# Fitting an antibody to a patchwork of charges and rings

A surface that mixes charged and hydrophobic groups poses an awkward problem: a binder must cover the greasy parts while offering partners to the charges it shields from water. This site on a plasmid stabilization protein from Methanobacteriaceae posed that problem to an antibody Fv. However plausible, the structures and binding effects described here were computed, never measured.

Target: MNYKLFEHDKAKKFFKKHEKNKKLLLRINKEYKNILKNPFNSAYKELNSVKCPKCHRARVGNYRIIFYISERKGFIEIIDIIPRKDDYKLF

Starting Fv: VH: QVQLVQSGAEVKKPGASVKVSCKGSGYTFKDSEMHWVRQAPGQRLEWIGEIYIKFDITKYNQKFKGRVTLTVDISASTAYMELSSLRSEDTAVYYCARVHLWSPEQIWGQGTLVTVSS VL: DVVMTQSPLSLPVTPGEPASISCRSSQSLLGKSGSHELNWYLQKPGQSPQLLIYGASNRFSGVPDRFSGSGSGTDFTLKISRVEAEDVGVYYCMQSTHDPPTFGQGTKVEIK

Structure prediction before any mutation:
């Protein structure tokens, strides 16, 4: 089953905020493709957060992509892209 | 305060249609799913369908496919369930439930009794 | 459809005593993520259902710690360590691993 990817507002705002950093945005887009290929890769660890108990994280340099897998619906939802240091402040 | 308020009870004849509304307040309406669930007298809960509000994507229980239509009016923060070709076995309390997309948050409406009788 | 079977269907209890409700599914509820999409709800008399447990074992916000969920695969349990009068109503398990989401028959908990 091919997953369909949706970006939520915080992730869209990240792209706008960093629009001049083309190398970073290309790396994030590449990781989006990797997530779509295999969202259940063991490298995408769970956050263990009460606010998003089933959220996963993918590392891209000094940032993490926070995403949710809606298996029944076949969706991958990009919730936020945050600095790696701020991972705990989100949750 | 977060709440869902449903339209009032309805009495319908077999073959008619019913449209139940569900108005949300106290949260960002578009950042959620709206689920519809019914409970016939003395029976278990039965899932009807869901709408992913932000992207207007619906999924229906095959049992109701062809008879149910889920829609939303984002500007009014209101979801609708329309069930057509009503039968006596469609007599039930119909609930809407707002389900947050990635957190466990859920809020249920008060229910709408739909009675189908000849 | 995945059939959800609850046991018992009627559960008279004495206040202060433990209670246990079983829920069995006709198919495994284990998702590819390693999680189980299994919820428990309480429907108090005259009220809408309210979420108690999500993901088989996680208590929803505001739910007292006397409620706990456990299980995996096809077998799940809701436990109430000490039943209180406010706990009366019908308890439902629900799976959403598979389409369509389906509910158990309900377990009516009453004070005897």
């Amino acid at each position: 089953m091919n997953y369909k990817l949706f970006e939520h507002d915080k992730a869209k705002k990240f792209f706008k905020k960093h629009e001049k950093n083309k190398k970073l945005l290309l790396r994030i887009n590449k990781e989006y493709k990797n997530i779509l290929k295999n969202p259940f890769n063991s490298a995408y660890k769970e956050l263990n957060s009460v606010k998003c108990p089933k959220c996963h994280r993918a590392r891209v340099g000094n940032y993490r992509i926070i995403f949710y897998i809606s298996e029944r619906k076949g969706f991958i939802e990009i919730i936020d892209i945050i600095p790696r240091k701020d991972d705990y402040k989100l949750f | 305060q977060v709440q869902l308020v449903q339209s009032g009870a309805e009495v319908k004849k077999p073959g008619a249609s019913v449209k139940v509304s569900c108005k949300g307040s106290g949260y960002t309406f578009k950042d959620s799913e709206m689920h519809w669930v019914r409970q016939a007298p003395g029976q278990r809960l039965e899932w009807i369908g869901e709408i992913y509000i932000k992207f207007d994507i619906t999924k229906y229980n095959q049992k109701f496919k062809g008879r149910v239509t889920l829609t939303v009016d984002i500007s009014a923060s209101t979801a609708y369930m329309e069930l057509s070709s009503l039968r006596s076995e469609d007599t039930a309390v119909y609930y809407c439930a707002r389900v947050h997309l990635w957190s466990p948050e859920q809020i249920w409406g008060q229910g709408t009794l739909v009675t189908v009788s000849s | 459809d995945v059939v959800m079977t609850q046991s018992p269907l009627s559960l008279p209890v004495t206040p202060g005593e433990p209670a246990s409700i079983s829920c069995r599914s006709s198919q495994s509820l284990l998702g590819k993520s390693g999680s189980h999409e299994l919820n428990w709800y309480l429907q108090k008399p005259g009220q809408s259902p309210q979420l108690l447990i999500y993901g088989a074992s996680n208590r929803f916000s505001g739910v007292p710690d006397r409620f706990s969920g456990s299980g995996s695969g096809t077998d799940f349990t809701l436990k109430i360590s000490r039943v209180e009068a406010e706990d009366v109503g019908v308890y439902y398990c629900m799976q959403s691993t598979h389409d369509p989401p389906t509910f158990g028959q309900g377990t009516k908990v009453e004070i005897k």

Numbering runs sequentially along each chain, rather than by an antibody scheme. Binder residues are marked heavy or light; all others belong to the target. Each candidate was compared with the parent sequence, the best design up to that point.

## Candidate 1

The mutant with lysine in place of heavy Glu50, isoleucine in place of heavy Leu101, leucine in place of light Glu37 and phenylalanine in place of light Ser96 was predicted to be strongly affinity-reducing. The glutamates had formed salt bridges with target Arg72 and Lys54, respectively. Losing both probably hurt, although no reliable complex emerged to confirm it.

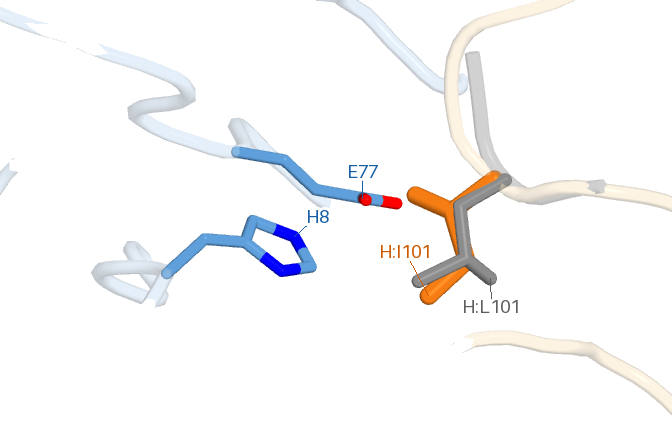
Isoleucine in place of heavy Leu101, overlaid on the parent pose near His8 and Glu77, with the old side chain gray, the new orange and target residues blue. In every panel, a dashed line is a polar contact in that particular model; the discussion ignores those that don't recur across predictions.

## Candidate 2

Arginine in place of heavy Ile57 and asparagine in place of heavy Trp102 gave a far worse predicted binder. The isoleucine had rested against Phe6 and Phe75, the tryptophan against His8, Cys52, Cys55, Tyr68 and Ile79. The variant's placement was uncertain, but polar replacements presumably covered these largely hydrophobic patches poorly.

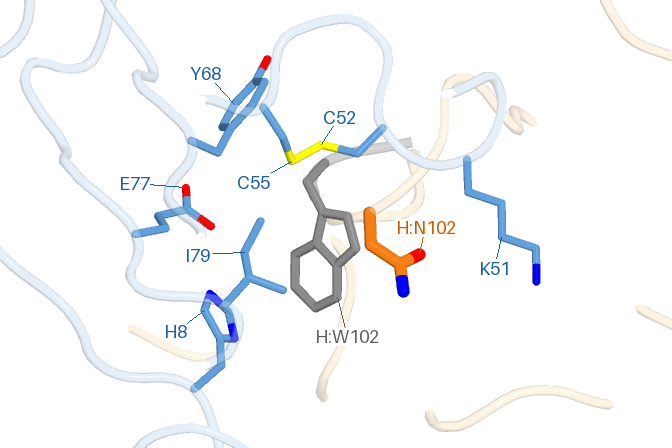
Asparagine in place of heavy Trp102, overlaid on the parent pose near Cys52, Tyr68 and Ile79.

## Candidate 3

According to the prediction, aspartate, glutamate, glycine and lysine in place of light Gly31, Lys32, Ser35 and Tyr54, respectively, made the Fv much worse at holding the target. No trustworthy structure resulted. Light Gly31 had grazed Glu71 and light Lys32 had made a backbone hydrogen bond to it, so two new acids there may have been repelled.

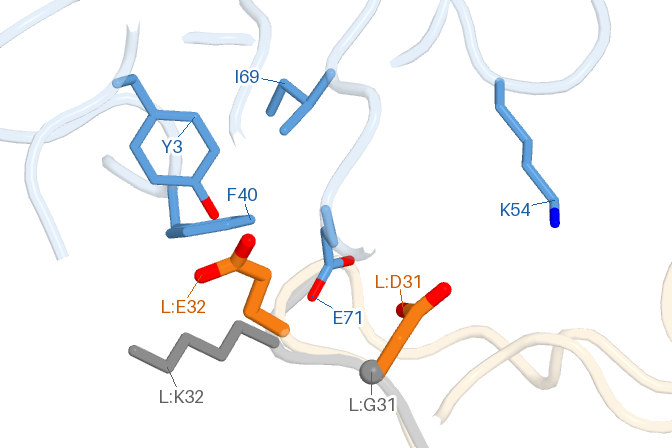
Aspartate and glutamate in place of light Gly31 and Lys32, overlaid on the parent pose near Phe40 and Glu71.

## Candidate 4

Given tryptophan in place of heavy Lys59, and asparagine, glutamate and glutamine in place of light Ser96, Asp99 and Pro101, predicted binding stayed about level. The tryptophan met Lys73 and Phe75, the asparagine hydrogen-bonded to Arg72, and the glutamate preserved the Arg72 salt bridge. Extra contacts brought no clear advantage, and the start remained the parent sequence.

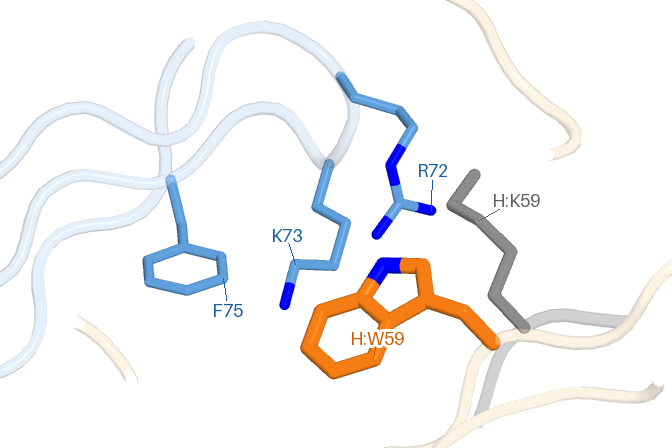
Tryptophan in place of heavy Lys59, beside Arg72, Lys73 and Phe75.

## Candidate 5

Taken as a pair, glutamate in place of heavy Tyr52 and asparagine in place of light Lys32 appeared binding-neutral in the model. The tyrosine's hydrogen bonds to His8 and Glu77 disappeared. Perhaps in compensation, heavy Lys54 paired with Glu77, heavy Phe55 reached Phe75, and the asparagine added a hydrogen bond to Glu71.

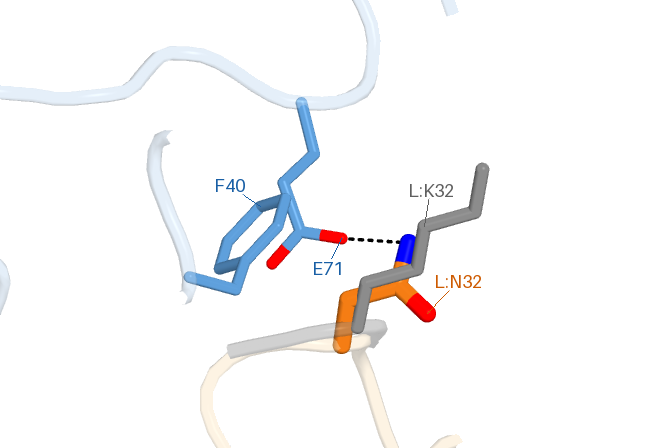
Asparagine in place of light Lys32, beside Phe40 and Glu71.

## Candidate 6

With arginine and threonine in place of heavy Glu33 and Ser103, and arginine and tyrosine in place of light Tyr54 and Asp99, computed affinity came out behind the parent sequence's. The new geometry was unreliable, but removing the acids that had paired with Lys73 and Arg72 was a likely cause.

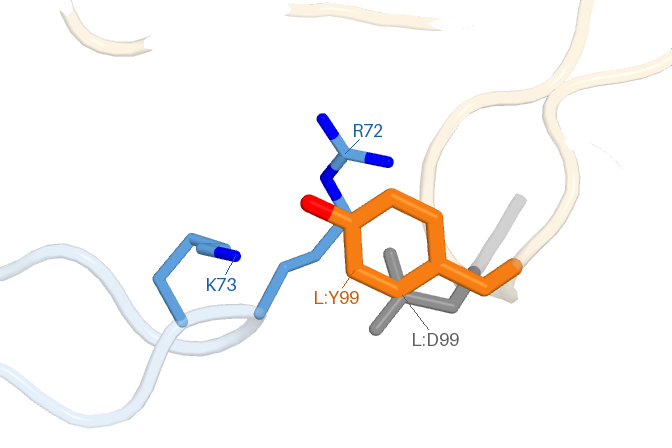
Tyrosine in place of light Asp99, near Arg72 and Lys73.

## Candidate 7

The prediction classed arginine in place of heavy Glu50, with threonine in place of light Lys32, as affinity-reducing. As in candidate 1, a positive side chain replaced a salt-bridge partner of Arg72. Repulsion would fit both results, though neither candidate isolated that mutation or yielded a dependable pose.

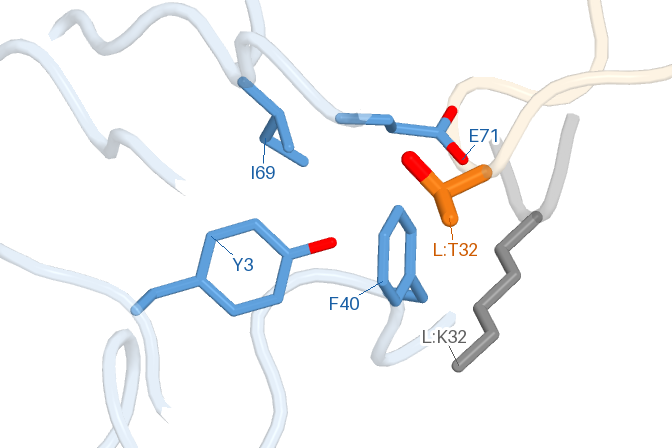
Threonine in place of light Lys32, overlaid on the parent pose near Phe40 and Glu71.

## Candidate 8

Tyrosine in place of heavy Phe55 and leucine in place of light Gly31 gave a better predicted binder, which became the parent sequence. The ring still lay against Phe6, while its new hydroxyl allowed hydrogen bonds to Glu77 and the Glu7 backbone. The leucine packed against Glu71, which glycine had only brushed. Either mutation, or both, could have helped.

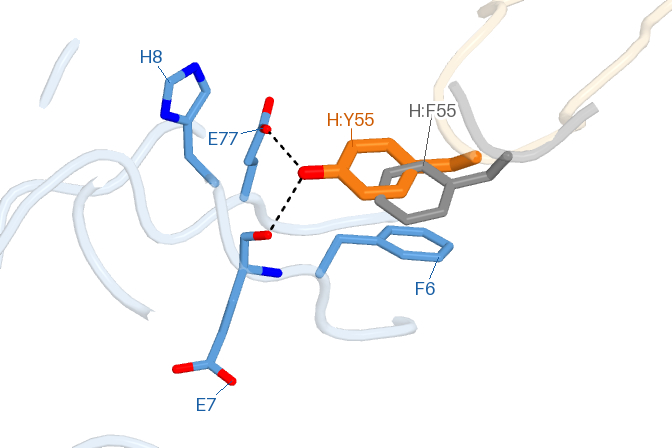
Tyrosine in place of heavy Phe55, among Phe6, Glu7, His8 and Glu77.

## Candidate 9

According to the prediction, serine in place of heavy Lys54 and leucine in place of light Ser33 left the Fv's hold about the same. The lysine's salt bridge to Asp9 vanished, while the leucine traded a side-chain hydrogen bond to Glu71 for contact with His56 and Ile69. These effects may have been small or offsetting.

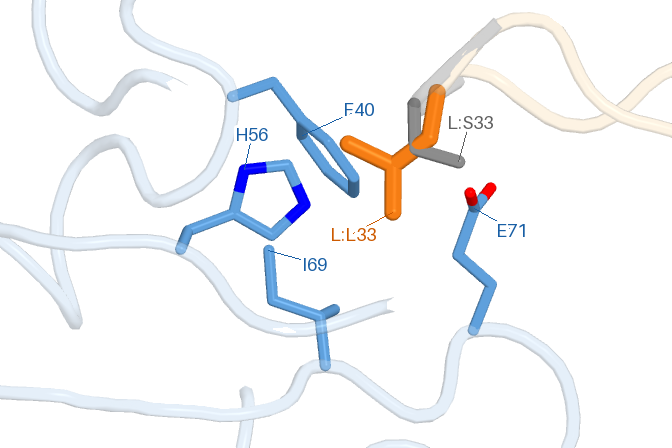
Leucine in place of light Ser33, among Phe40, His56, Ile69 and Glu71.

## Candidate 10

Given glutamate in place of heavy Lys54 and tyrosine in place of heavy Trp102, modelled binding stayed roughly level. The glutamate brought a like charge near Asp9, suggesting that the former salt bridge mattered little. The tyrosine lost His8 and Cys55 but still covered Cys52, Tyr68 and Ile79.

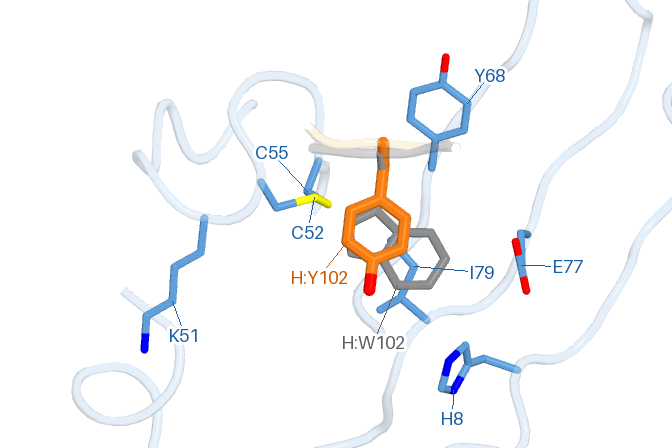
Tyrosine in place of heavy Trp102, near His8, Cys52, Cys55 and Tyr68.

## Candidate 11

Taken together, tyrosine in place of heavy Trp102 and arginine in place of light Lys32 appeared neutral for predicted binding. The tyrosine again covered Cys52, Tyr68 and Ile79, now also reaching Leu90 and Phe91. The arginine retained lysine's Phe40 contact and backbone hydrogen bond to Glu71. Neither mutation was kept.

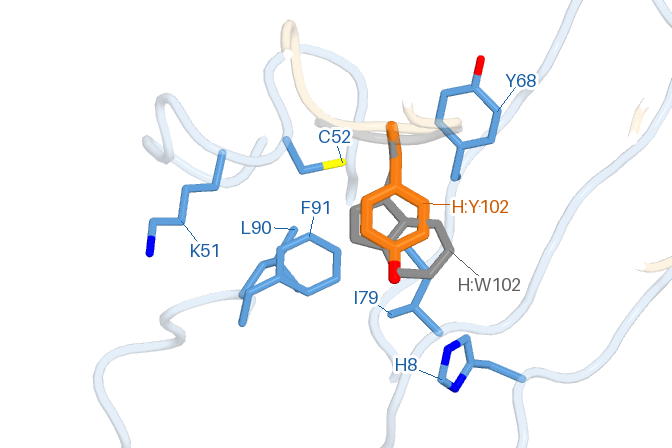
Tyrosine in place of heavy Trp102, near Tyr68, Ile79, Leu90 and Phe91.

## Candidate 12

With glutamine in place of heavy Lys54 and threonine in place of light Ser33, computed affinity came out ahead, and both mutations entered the parent sequence. Glutamine replaced the Asp9 salt bridge with a hydrogen bond. Threonine stayed against Phe40 but bonded to Glu71 only through the backbone. The gain may have been indirect, since heavy Tyr55 added a hydrogen bond to the His8 backbone and light Lys32 settled against Glu71.

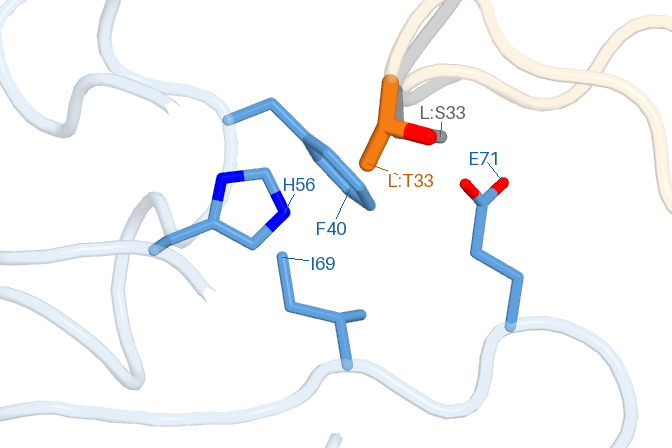
Threonine in place of light Ser33, near Phe40 and Glu71.

## Candidate 13

The mutant with leucine in place of heavy Tyr52 and tyrosine in place of heavy Leu101 was predicted to be affinity-reducing. The new leucine could not hydrogen-bond to Glu77, and the new tyrosine touched Glu77 instead of Tyr68 and Phe75. Heavy Tyr55 also lost its bonds to Glu7 and Glu77. Because candidate 5 had tolerated losing heavy Tyr52, this wider disruption seemed the likelier cause.

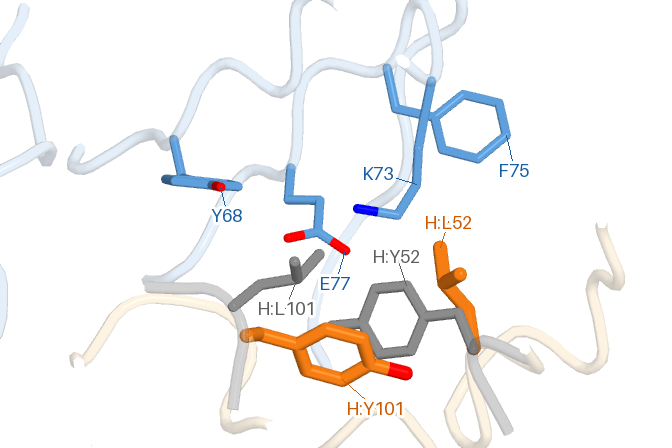
Leucine and tyrosine in place of heavy Tyr52 and Leu101, near Tyr68, Lys73, Phe75 and Glu77.

## Candidate 14

Alanine in place of heavy Pro104, with asparagine, valine and isoleucine in place of light His36, Tyr54 and Pro101, gave a better predicted binder and a new parent sequence. Direct contacts explained little: alanine gave up proline's packing against Pro53, isoleucine remained against Arg72, and the other positions made no lasting contact. Heavy Trp102, however, gained a backbone-to-backbone hydrogen bond with target Lys54, possibly because removing the nearby proline let its loop adjust.

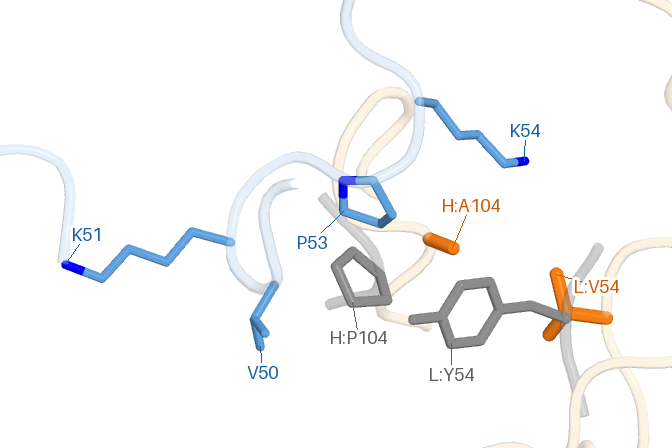
Alanine in place of heavy Pro104 and valine in place of light Tyr54, near target Pro53 and Lys54.

## Candidate 15

According to the prediction, leucine in place of light Lys32 and tryptophan in place of light Asp99 made the Fv worse at holding the target. Leucine preserved lysine's contacts. Tryptophan touched Arg72 and Lys73 but forfeited the Arg72 salt bridge, and heavy Trp102 lost its backbone bond. Added bulk apparently could not repay those losses.

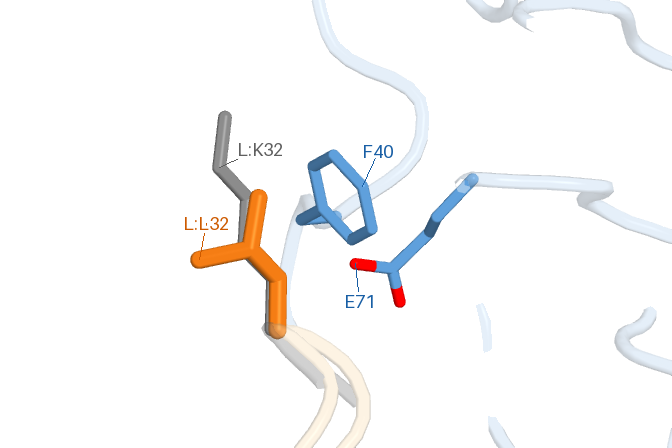
Leucine in place of light Lys32, beside Phe40 and Glu71.

## What the target wants

Candidate 14 was the best design overall, with a confidently modelled interface and predicted binding far better than the start's. It carried heavy Gln54, Tyr55 and Ala104, and light Leu31, Thr33, Asn36, Val54 and Ile101.

Final Fv: VH: QVQLVQSGAEVKKPGASVKVSCKGSGYTFKDSEMHWVRQAPGQRLEWIGEIYIQYDITKYNQKFKGRVTLTVDISASTAYMELSSLRSEDTAVYYCARVHLWSAEQIWGQGTLVTVSS VL: DVVMTQSPLSLPVTPGEPASISCRSSQSLLLKTGSNELNWYLQKPGQSPQLLIVGASNRFSGVPDRFSGSGSGTDFTLKISRVEAEDVGVYYCMQSTHDPITFGQGTKVEIK

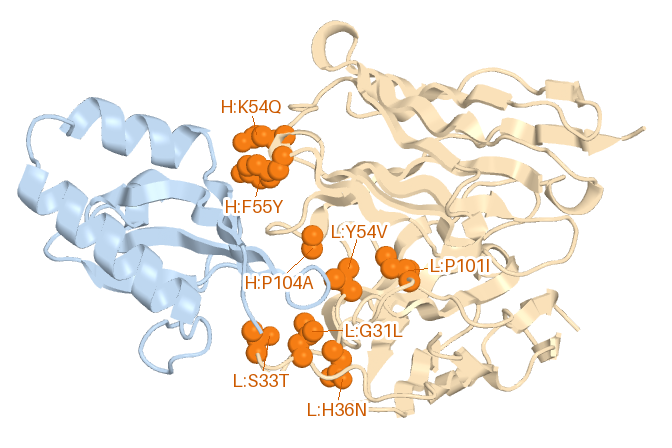
The final complex, with the target pale blue, the binder pale orange and side chains differing from the start as orange spheres.

Mutations always came in groups, so preferences at single positions remain inferences. The predictions favored acids facing the target's basic loops: heavy Glu33, heavy Glu50 and light Asp99 at Arg72 and Lys73, and light Glu37 at target Lys54. They favored an aromatic at heavy 102 over Cys52, Tyr68 and Ile79, with aliphatic side chains at heavy 57 and 101 against Phe75. Tyrosine at heavy 55 supplied both packing and hydrogen bonds, while light 31 to 33 held Phe40 and Glu71 through packing and backbone bonds. Heavy 54 needed no positive charge.

The predictions disfavored designs that removed or reversed those acids, put new acids beside Glu71, or replaced the central hydrophobic contacts with strongly polar side chains.